The target is an avidin family protein from Rhodobacterales.

Target sequence: MYFLARISAGLALALCPVAATAFDSGGTGYGVSSSEVMPIHDGLVLVKVSSEYSRFETDDPDSPMASATGPCWGTMVIDQGVVSGGGNCHYTDADGDMVAMSWTAQGMSEGRTQGVWEVMGGTGKWANAQGSGTFNGGGQGADYTNIVTGEMTLE

Starting minibinder: SKLEEVKAFVQSFFKSQNEKMDAIKDPAAEETKRIIKEKQQALMDKIDVAIAEDDEDLVDEFLMDFIFFAVEFFDLLRAQ

Folding the sequences together gives this model.
């Protein structure tokens, strides 16, 4: 009597909770920005940065990020022209679910700041979120934009 | 005023940049030095306008342009 086929079929039904499909989380964030610039000498400048995103125009209109708003903040260091530093973001979506991110500055060119971001986690739909990508932010006050690339999974 | 203190600091910042720049004796660097000095003067003109108009948005614009130039200065010098 062959019970192996039933046991094997039961194990084969471990269909993937790990088969979470990555979604394109890229797009353009819109908001306001401010900076506090603290030059020390010509080889060292410190910057406190903050922004508030009021809208994301996501590349995929079904992206869970499409309704997200909230602040980012942190510091940057310009040391002999080399850009470093970073901070965090706290976004809330239309369902009231929150996602936290970290960002790291890597450069400045053409009036914009470039770097990378990574999901730290969140609540509700974001509880197991993972993801990473790039950002390219610039502009003044209400003209602030951030061109974002990357992918996320919610599961 | 607070804005005049920022301007004085920026002038000192550019003076320090100029000392580094003027220490480069290679004649091939003369065009780069001219570009740097033009950008410095444009920034001084911009902060002068911001001070004259007492406009916080113009000050914020200046500060962003200033930090981008602080990076660009080293990029221009390294290209020599």
């Amino acid at each position: 009597m062959y019970f192996l086929a039933r046991i094997s079929a039961g194990l084969a039904l471990a269909l993937c909770p790990v088969a979470a499909t990555a979604f394109d989380s890229g797009g353009t964030g819109y908001g306001v920005s401010s900076s506090e610039v603290m030059p020390i000498h010509d080889g060292l400048v410190l910057v406190k940065v903050s922004s508030e995103y009021s809208r994301f125009e996501t590349d995929d209109p079904d992206s869970p990020m499409a309704s997200a708003t909230g602040p980012c903040w942190g510091t940057m260091v310009i040391d002999q022209g080399v850009v470093s530093g970073g901070g965090n973001c706290h976004y809330t979506d239309a369902d009231g679910d929150m996602v936290a991110m970290s960002w790291t500055a890597q450069g400045m060119s053409e009036g914009r700041t470039q770097g990378v971001w990574e999901v730290m986690g969140g609540t509700g739909k974001w509880a197991n979120a993972q993801g990473s990508g790039t950002f390219n932010g610039g502009g003044q006050g209400a003209d602030y934009t951030n061109i974002v690339t990357g992918e996320m999974t919610l599961e | 005023s607070k804005l005049e203190e920022v301007k004085a600091f920026v002038q000192s910042f550019f003076k320090s940049q100029n000392e580094k720049m003027d220490a480069i004796k290679d004649p091939a660097a003369e065009e780069t030095k001219r570009i740097i000095k033009e950008k410095q003067q444009a920034l001084m003109d911009k902060i002068d306008v911001a001070i004259a108009e007492d406009d916080e948005d113009l000050v914020d614009e200046f500060l962003m342009d200033f930090i981008f130039f602080a990076v660009e200065f080293f990029d221009l010098l390294r290209a020599q």

All structures and outcomes here are computed, not measured, with each effect judged by comparing predicted interfaces.

What happens when the binder takes M to L at position 64 and F to H at position 74? Both sit on helix 3, where M64 touches the target's Q140 and F74 lies against its loop residues D42, G43, Q80 and G81.

Result: The pair ties with the starting design, which remains the running best. L64 still meets Q140, while H74 shifts to target G81 and V82. A more polar ring seems tolerable here.

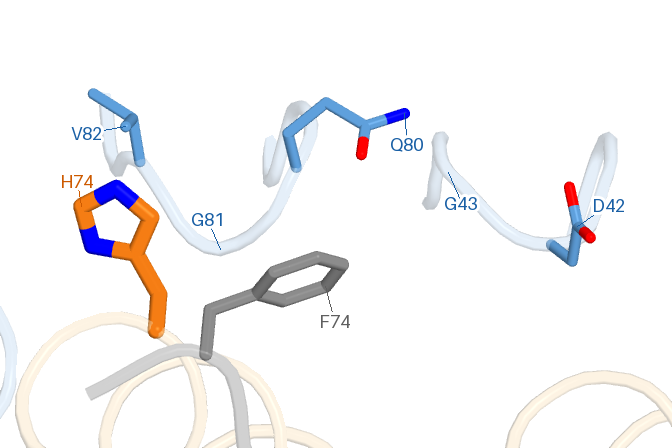
F to H at position 74 beside target D42, G43 and Q80 to V82, with the old side chain gray, the new one orange and target residues blue. Each close-up shows one of several predicted models, with close polar atoms joined by dashes; some don't hold up in repeat predictions, and the text doesn't count them.

How about S to Q at position 16 with R to K at position 78? Binder S16, on helix 1, hydrogen bonds to target D42, and R78, on helix 3, to the backbone of target Q80.

Result: The design holds level. Q16 rests against target H41 and D42, and K78 finds no lasting partner. Both hydrogen bonds disappear, suggesting that neither is essential in this setting.

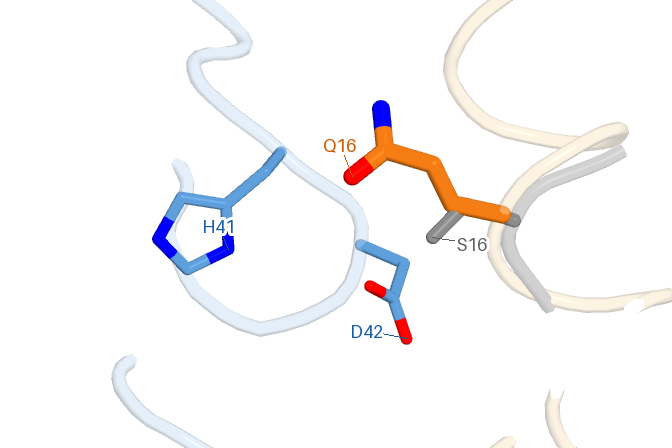
S to Q at position 16, near target H41 and D42.

What does F to Q at position 74 do? This change replaces the binder ring lying against target D42, G43, Q80 and G81 with a flexible amide.

Result: It underperforms the running best in silico. Q74 cannot be placed reliably, so the reason is uncertain, but a flat ring may cover these glycine-bearing loops better.

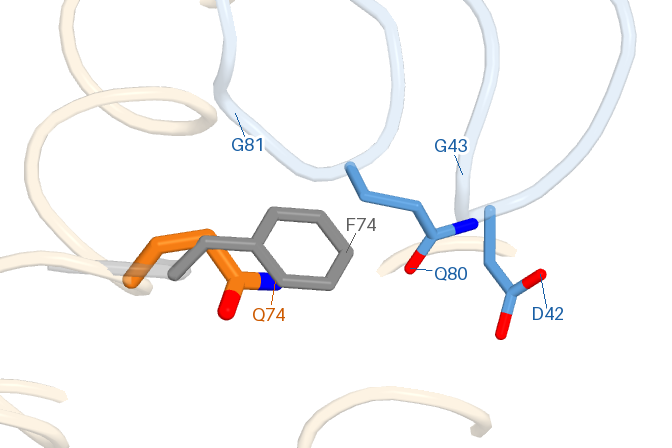
F to Q at position 74, with target D42, G43, Q80 and G81.

What comes of A to W at position 70? The small alanine on binder helix 3 only grazes target V45 and G81.

Result: Performance is essentially unchanged. W70 spreads over target D42, G43, L44 and V45, but other contacts go, including the salt bridge from binder K20 to D42. The gains and losses may cancel.

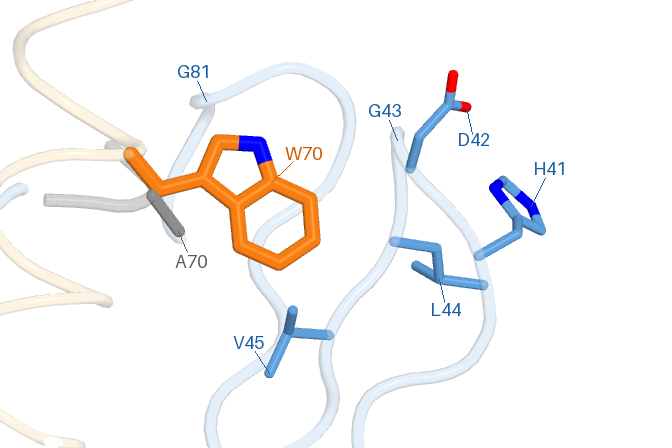
A to W at position 70, alongside target H41 to V45 and G81.

How does the binder respond to D to T at position 60 plus F to V at position 68? On helix 3, D60 skims target Q140, while F68 presses against target M108, G111 and R112.

Result: This round is a draw. T60 stays marginal, V68 only brushes M108 and G111, and binder V71 loses target V83 and M108. The contacts do not explain why the thinner packing is tolerated.

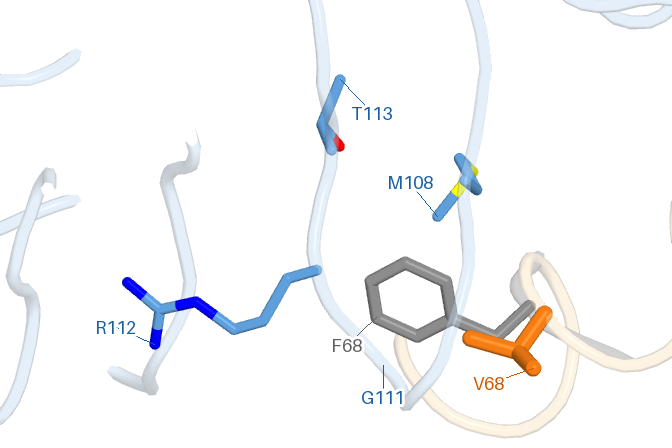
F to V at position 68, facing target M108, G111, R112 and T113.

What about I to W at position 67 together with F to W at position 68? Binder I67 sits among the target's hydrophobic strand residues V37, V47 and I78, and neighboring F68 covers target M108, G111 and R112.

Result: In silico, the double change underperforms. Neither tryptophan has a dependable modelled position. Two large adjacent rings may crowd the interface, though neither can be singled out.

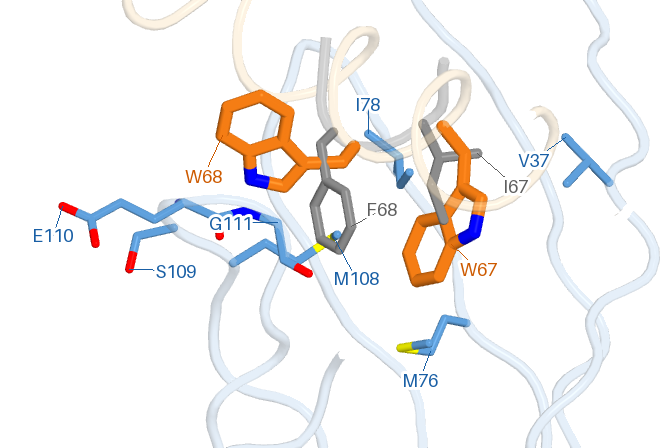
I to W at position 67 and F to W at position 68, near target V37, I78, M108 and G111.

Does F to Y at position 74 make a difference? It adds a hydroxyl to the binder ring that meets target D42, G43, Q80 and G81.

Result: The variant matches the running best, still the starting design. Y74 retains Q80 and G81. With tyrosine and histidine tolerated but glutamine disfavored, the ring looks like the useful feature.

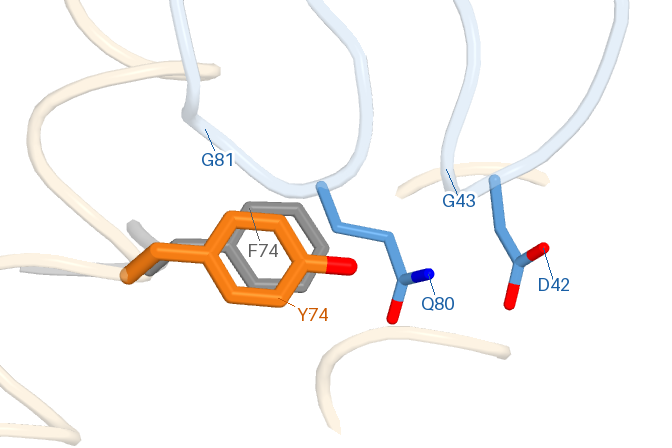
F to Y at position 74, beside target D42, G43, Q80 and G81.

What follows from I to V at position 67? The binder side chain facing target V37, V47 and I78 becomes one carbon smaller.

Result: Valine outperforms isoleucine in silico and joins the running best. V67 keeps all three partners and adds target M108, although binder F13 loses target V45. A compact branched residue probably lets the helix settle more comfortably on this hydrophobic patch.

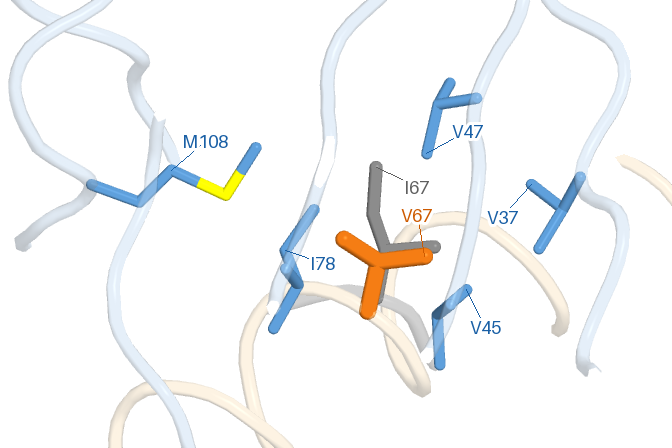
I to V at position 67, among target V37, V45, V47, I78 and M108.

How does F to Y at position 66 play out? In the running best, this helix 3 ring makes only glancing contact with target P39 and V45.

Result: The design outperforms by a wide margin in silico, and Y66 is carried forward. The tyrosine itself only skims target D42 and V45. Elsewhere, binder D60 gains target S35 and a hydrogen bond to the backbone of target V37, while binder F13 replaces F9 on P39. The benefit may come from resettling the wider interface, since the local contacts explain little.

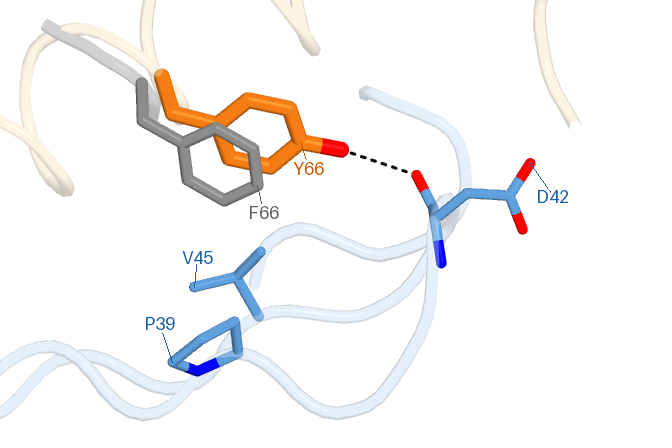
F to Y at position 66, with target P39, D42 and V45.

What is the effect of F to Q at position 13? This ring on binder helix 1 leans on target P39, H41 and D42.

Result: Glutamine underperforms in silico. Q13 hydrogen bonds to D42, but the ring's packing is gone, and binder S16 and F74 each lose some as well. The new bond apparently does not cover the cost.

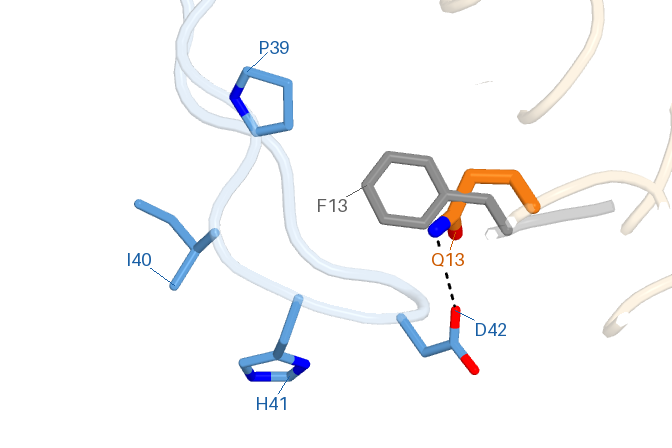
F to Q at position 13, next to target P39 to D42.

Where does Q to M at position 17, paired with F to V at position 68, lead? Binder Q17, on helix 1, just reaches target D42, and F68 rests on target M108, G111 and R112.

Result: The pair underperforms the running best in silico. M17 lies against D42, V68 keeps only G111, and binder D60 lets go of target S35 and V37. Since V68 was tolerated in an earlier pairing, either methionine or the altered background could be responsible.

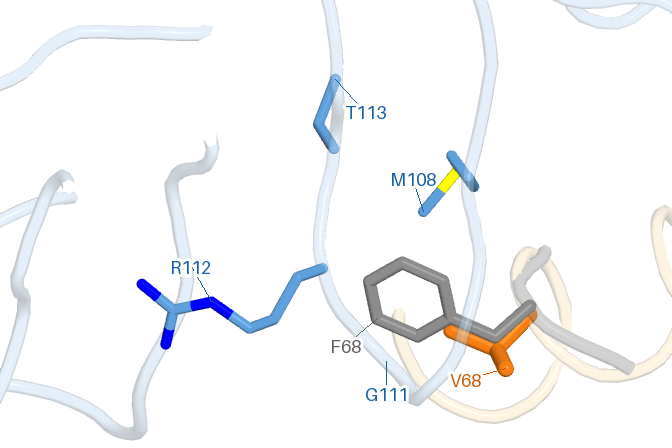
F to V at position 68, opposite target M108 and G111 to T113.

What if the change is V to H at position 71? This valine on binder helix 3 nestles against target G81 and M108.

Result: Histidine underperforms badly in silico, even though it keeps M108 and hydrogen bonds to the G81 backbone. Burying a larger, polar ring beside methionine probably costs more than that bond returns.

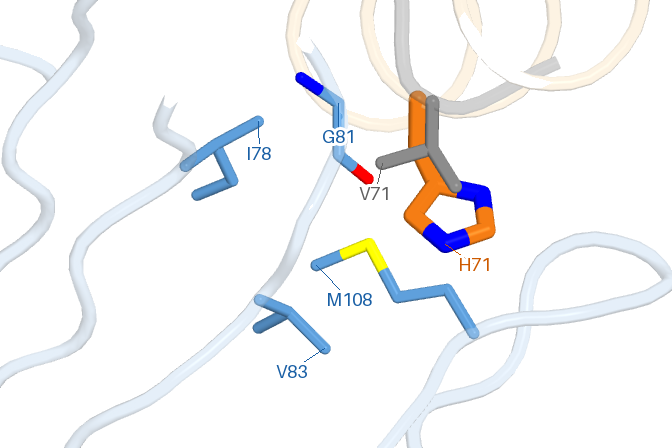
V to H at position 71, amid target I78, G81, V83 and M108.

How do F to D at position 68 and R to A at position 78 fare together? Binder F68 covers target M108, G111 and R112, and R78 hydrogen bonds to the target's Q80 backbone.

Result: They underperform heavily in silico. D68 touches target E110 and bonds to the G111 backbone, while A78 has no stable contact and binder D60 loses its hydrogen bond. Trading hydrophobic cover for an acid beside a glutamate looks unfavorable, but losing arginine may contribute too.

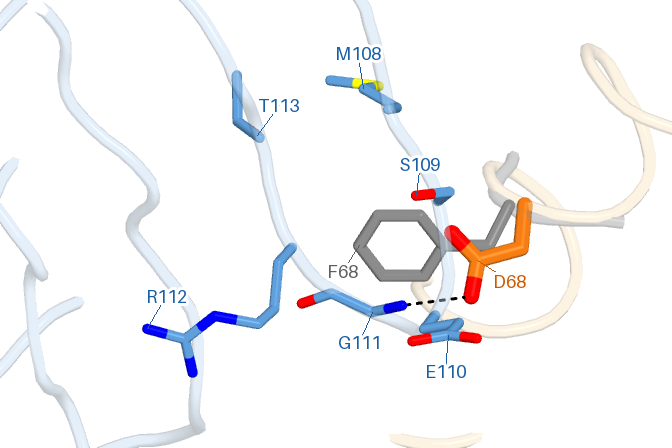
F to D at position 68, along target M108 to T113.

What do S to Y at position 16 and Y to S at position 66 bring? Binder S16 hydrogen bonds to target D42, and Y66 lightly touches target D42 and V45.

Result: In silico, this exchange greatly underperforms. Y16 rests on D42 without the hydrogen bond, S66 makes no consistent contact, and binder K20 loses its salt bridge. Given the earlier gain from Y66, its removal is a plausible cause, though not an isolated one.

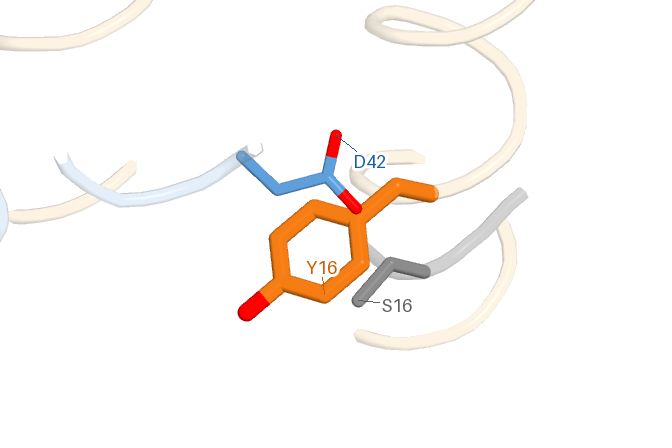
S to Y at position 16, beside target D42.

What happens with F to A at position 13 and F to I at position 69? Binder F13 contacts target P39, H41 and D42, whereas F69, on helix 3, has no regular target partner.

Result: The combination outperforms in silico, so both changes enter the running best. A13 touches D42, I69 stays off the target, and binder F9 now covers P39, H41 and D42. Binder S16 and K20 give up their polar links to D42. Alanine may make room for F9 in a way glutamine does not, but the credit cannot be divided between the changes.

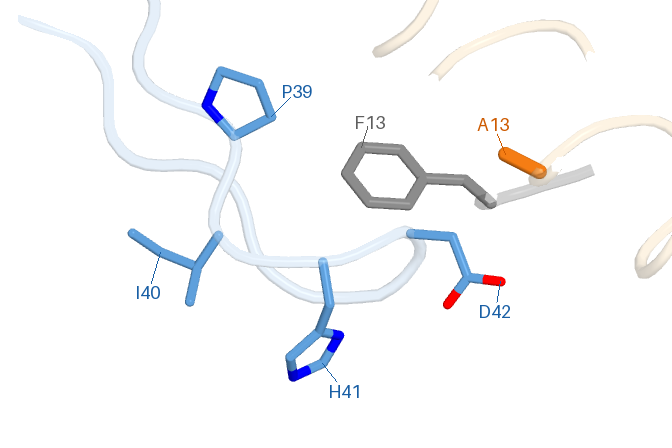
F to A at position 13, by target P39 to D42.

How about D to Y at position 60 with Y to L at position 66? Binder D60 meets target S35 and E36 and hydrogen bonds to the target's V37 backbone. Y66 now bonds to the backbone of target D42.

Result: The variant underperforms sharply in silico. Y60 lies along S35, E36 and V37, L66 loses steady contact, and both hydrogen bonds vanish. These bonds may hold helix 3 in register, though either change could drive the drop.

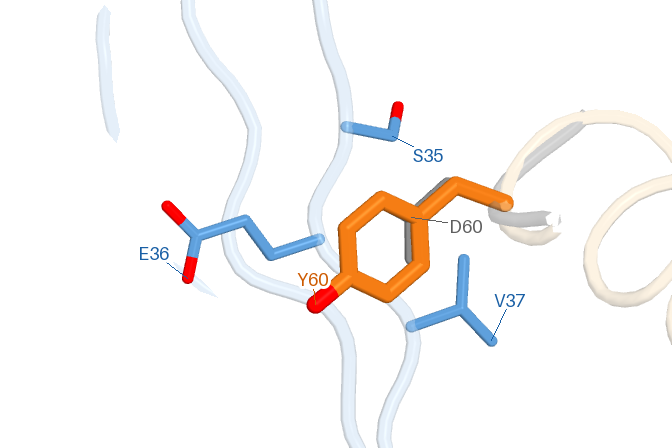
D to Y at position 60, against target S35, E36 and V37.

Does E to Q at position 61 matter? This glutamate on binder helix 3 touches Q140 in a target loop.

Result: The two versions come out about even, and E61 stays. Q61 keeps the same contact, so the charge seems unimportant.

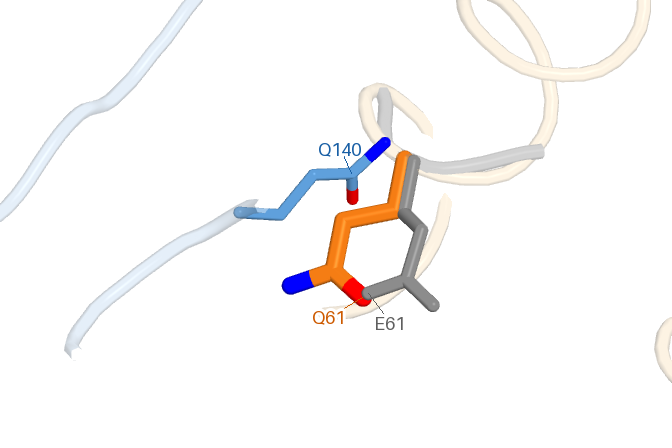
E to Q at position 61, with target Q140.

What does S to T at position 16 do? In the running best, this serine only grazes target D42.

Result: Threonine is on a par with serine and is not kept. It reaches D42 just as lightly, so the extra methyl probably has little to rest on.

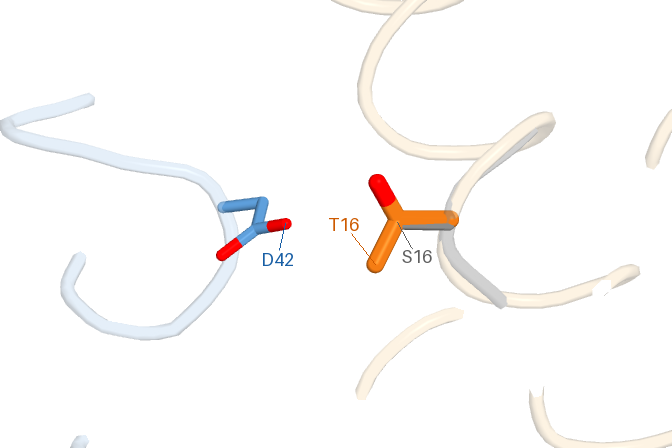
S to T at position 16, near target D42.

And S to R at position 16? A long, positively charged side chain replaces the binder serine that brushes target D42.

Result: There is no appreciable shift, and serine remains. R16 forms a salt bridge with D42, perhaps offset by the cost of shedding water and pinning down a flexible side chain.

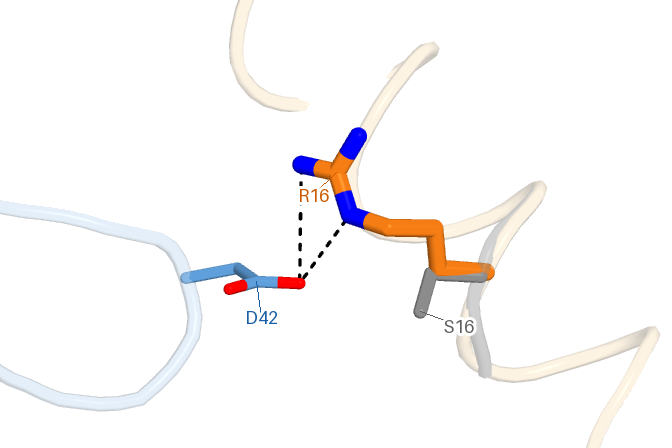
S to R at position 16, facing target D42.

The overall best design carries F to A at position 13, F to Y at position 66, I to V at position 67 and F to I at position 69. It far outperforms the start in silico, and its interface is predicted with confidence.

Final sequence: SKLEEVKAFVQSAFKSQNEKMDAIKDPAAEETKRIIKEKQQALMDKIDVAIAEDDEDLVDEFLMDYVFIAVEFFDLLRAQ

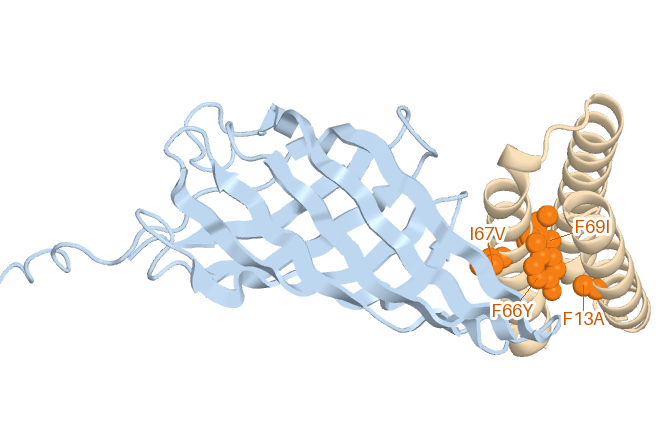
The whole final complex, with the target pale blue, the binder pale orange and side chains that differ from the start as orange spheres.

So what does this target want? The predictions favor a helix that places compact hydrophobic residues on its strands: binder V67 against target V45, I78 and M108, and binder V71 against target G81 and M108. Rings suit the surrounding loops, with binder F68 over target M108, G111 and R112, and phenylalanine or tyrosine at position 74 by target Q80 and G81. On helix 1, the favored design pairs a small A13 with F9 covering target P39, H41 and D42.

The favored polar contacts reach the target's backbone, from binder D60 to V37 and from binder Y66 to D42. Binder R78 also bonds to the backbone at Q80, though it appears more replaceable, and positions 16 and 61 allow some variety.

The predictions argue against histidine at binder position 71 and glutamine at 13 or 74. On the less direct evidence of paired changes, they also discourage tryptophans at 67 and 68, an acid at 68 and giving up Y66.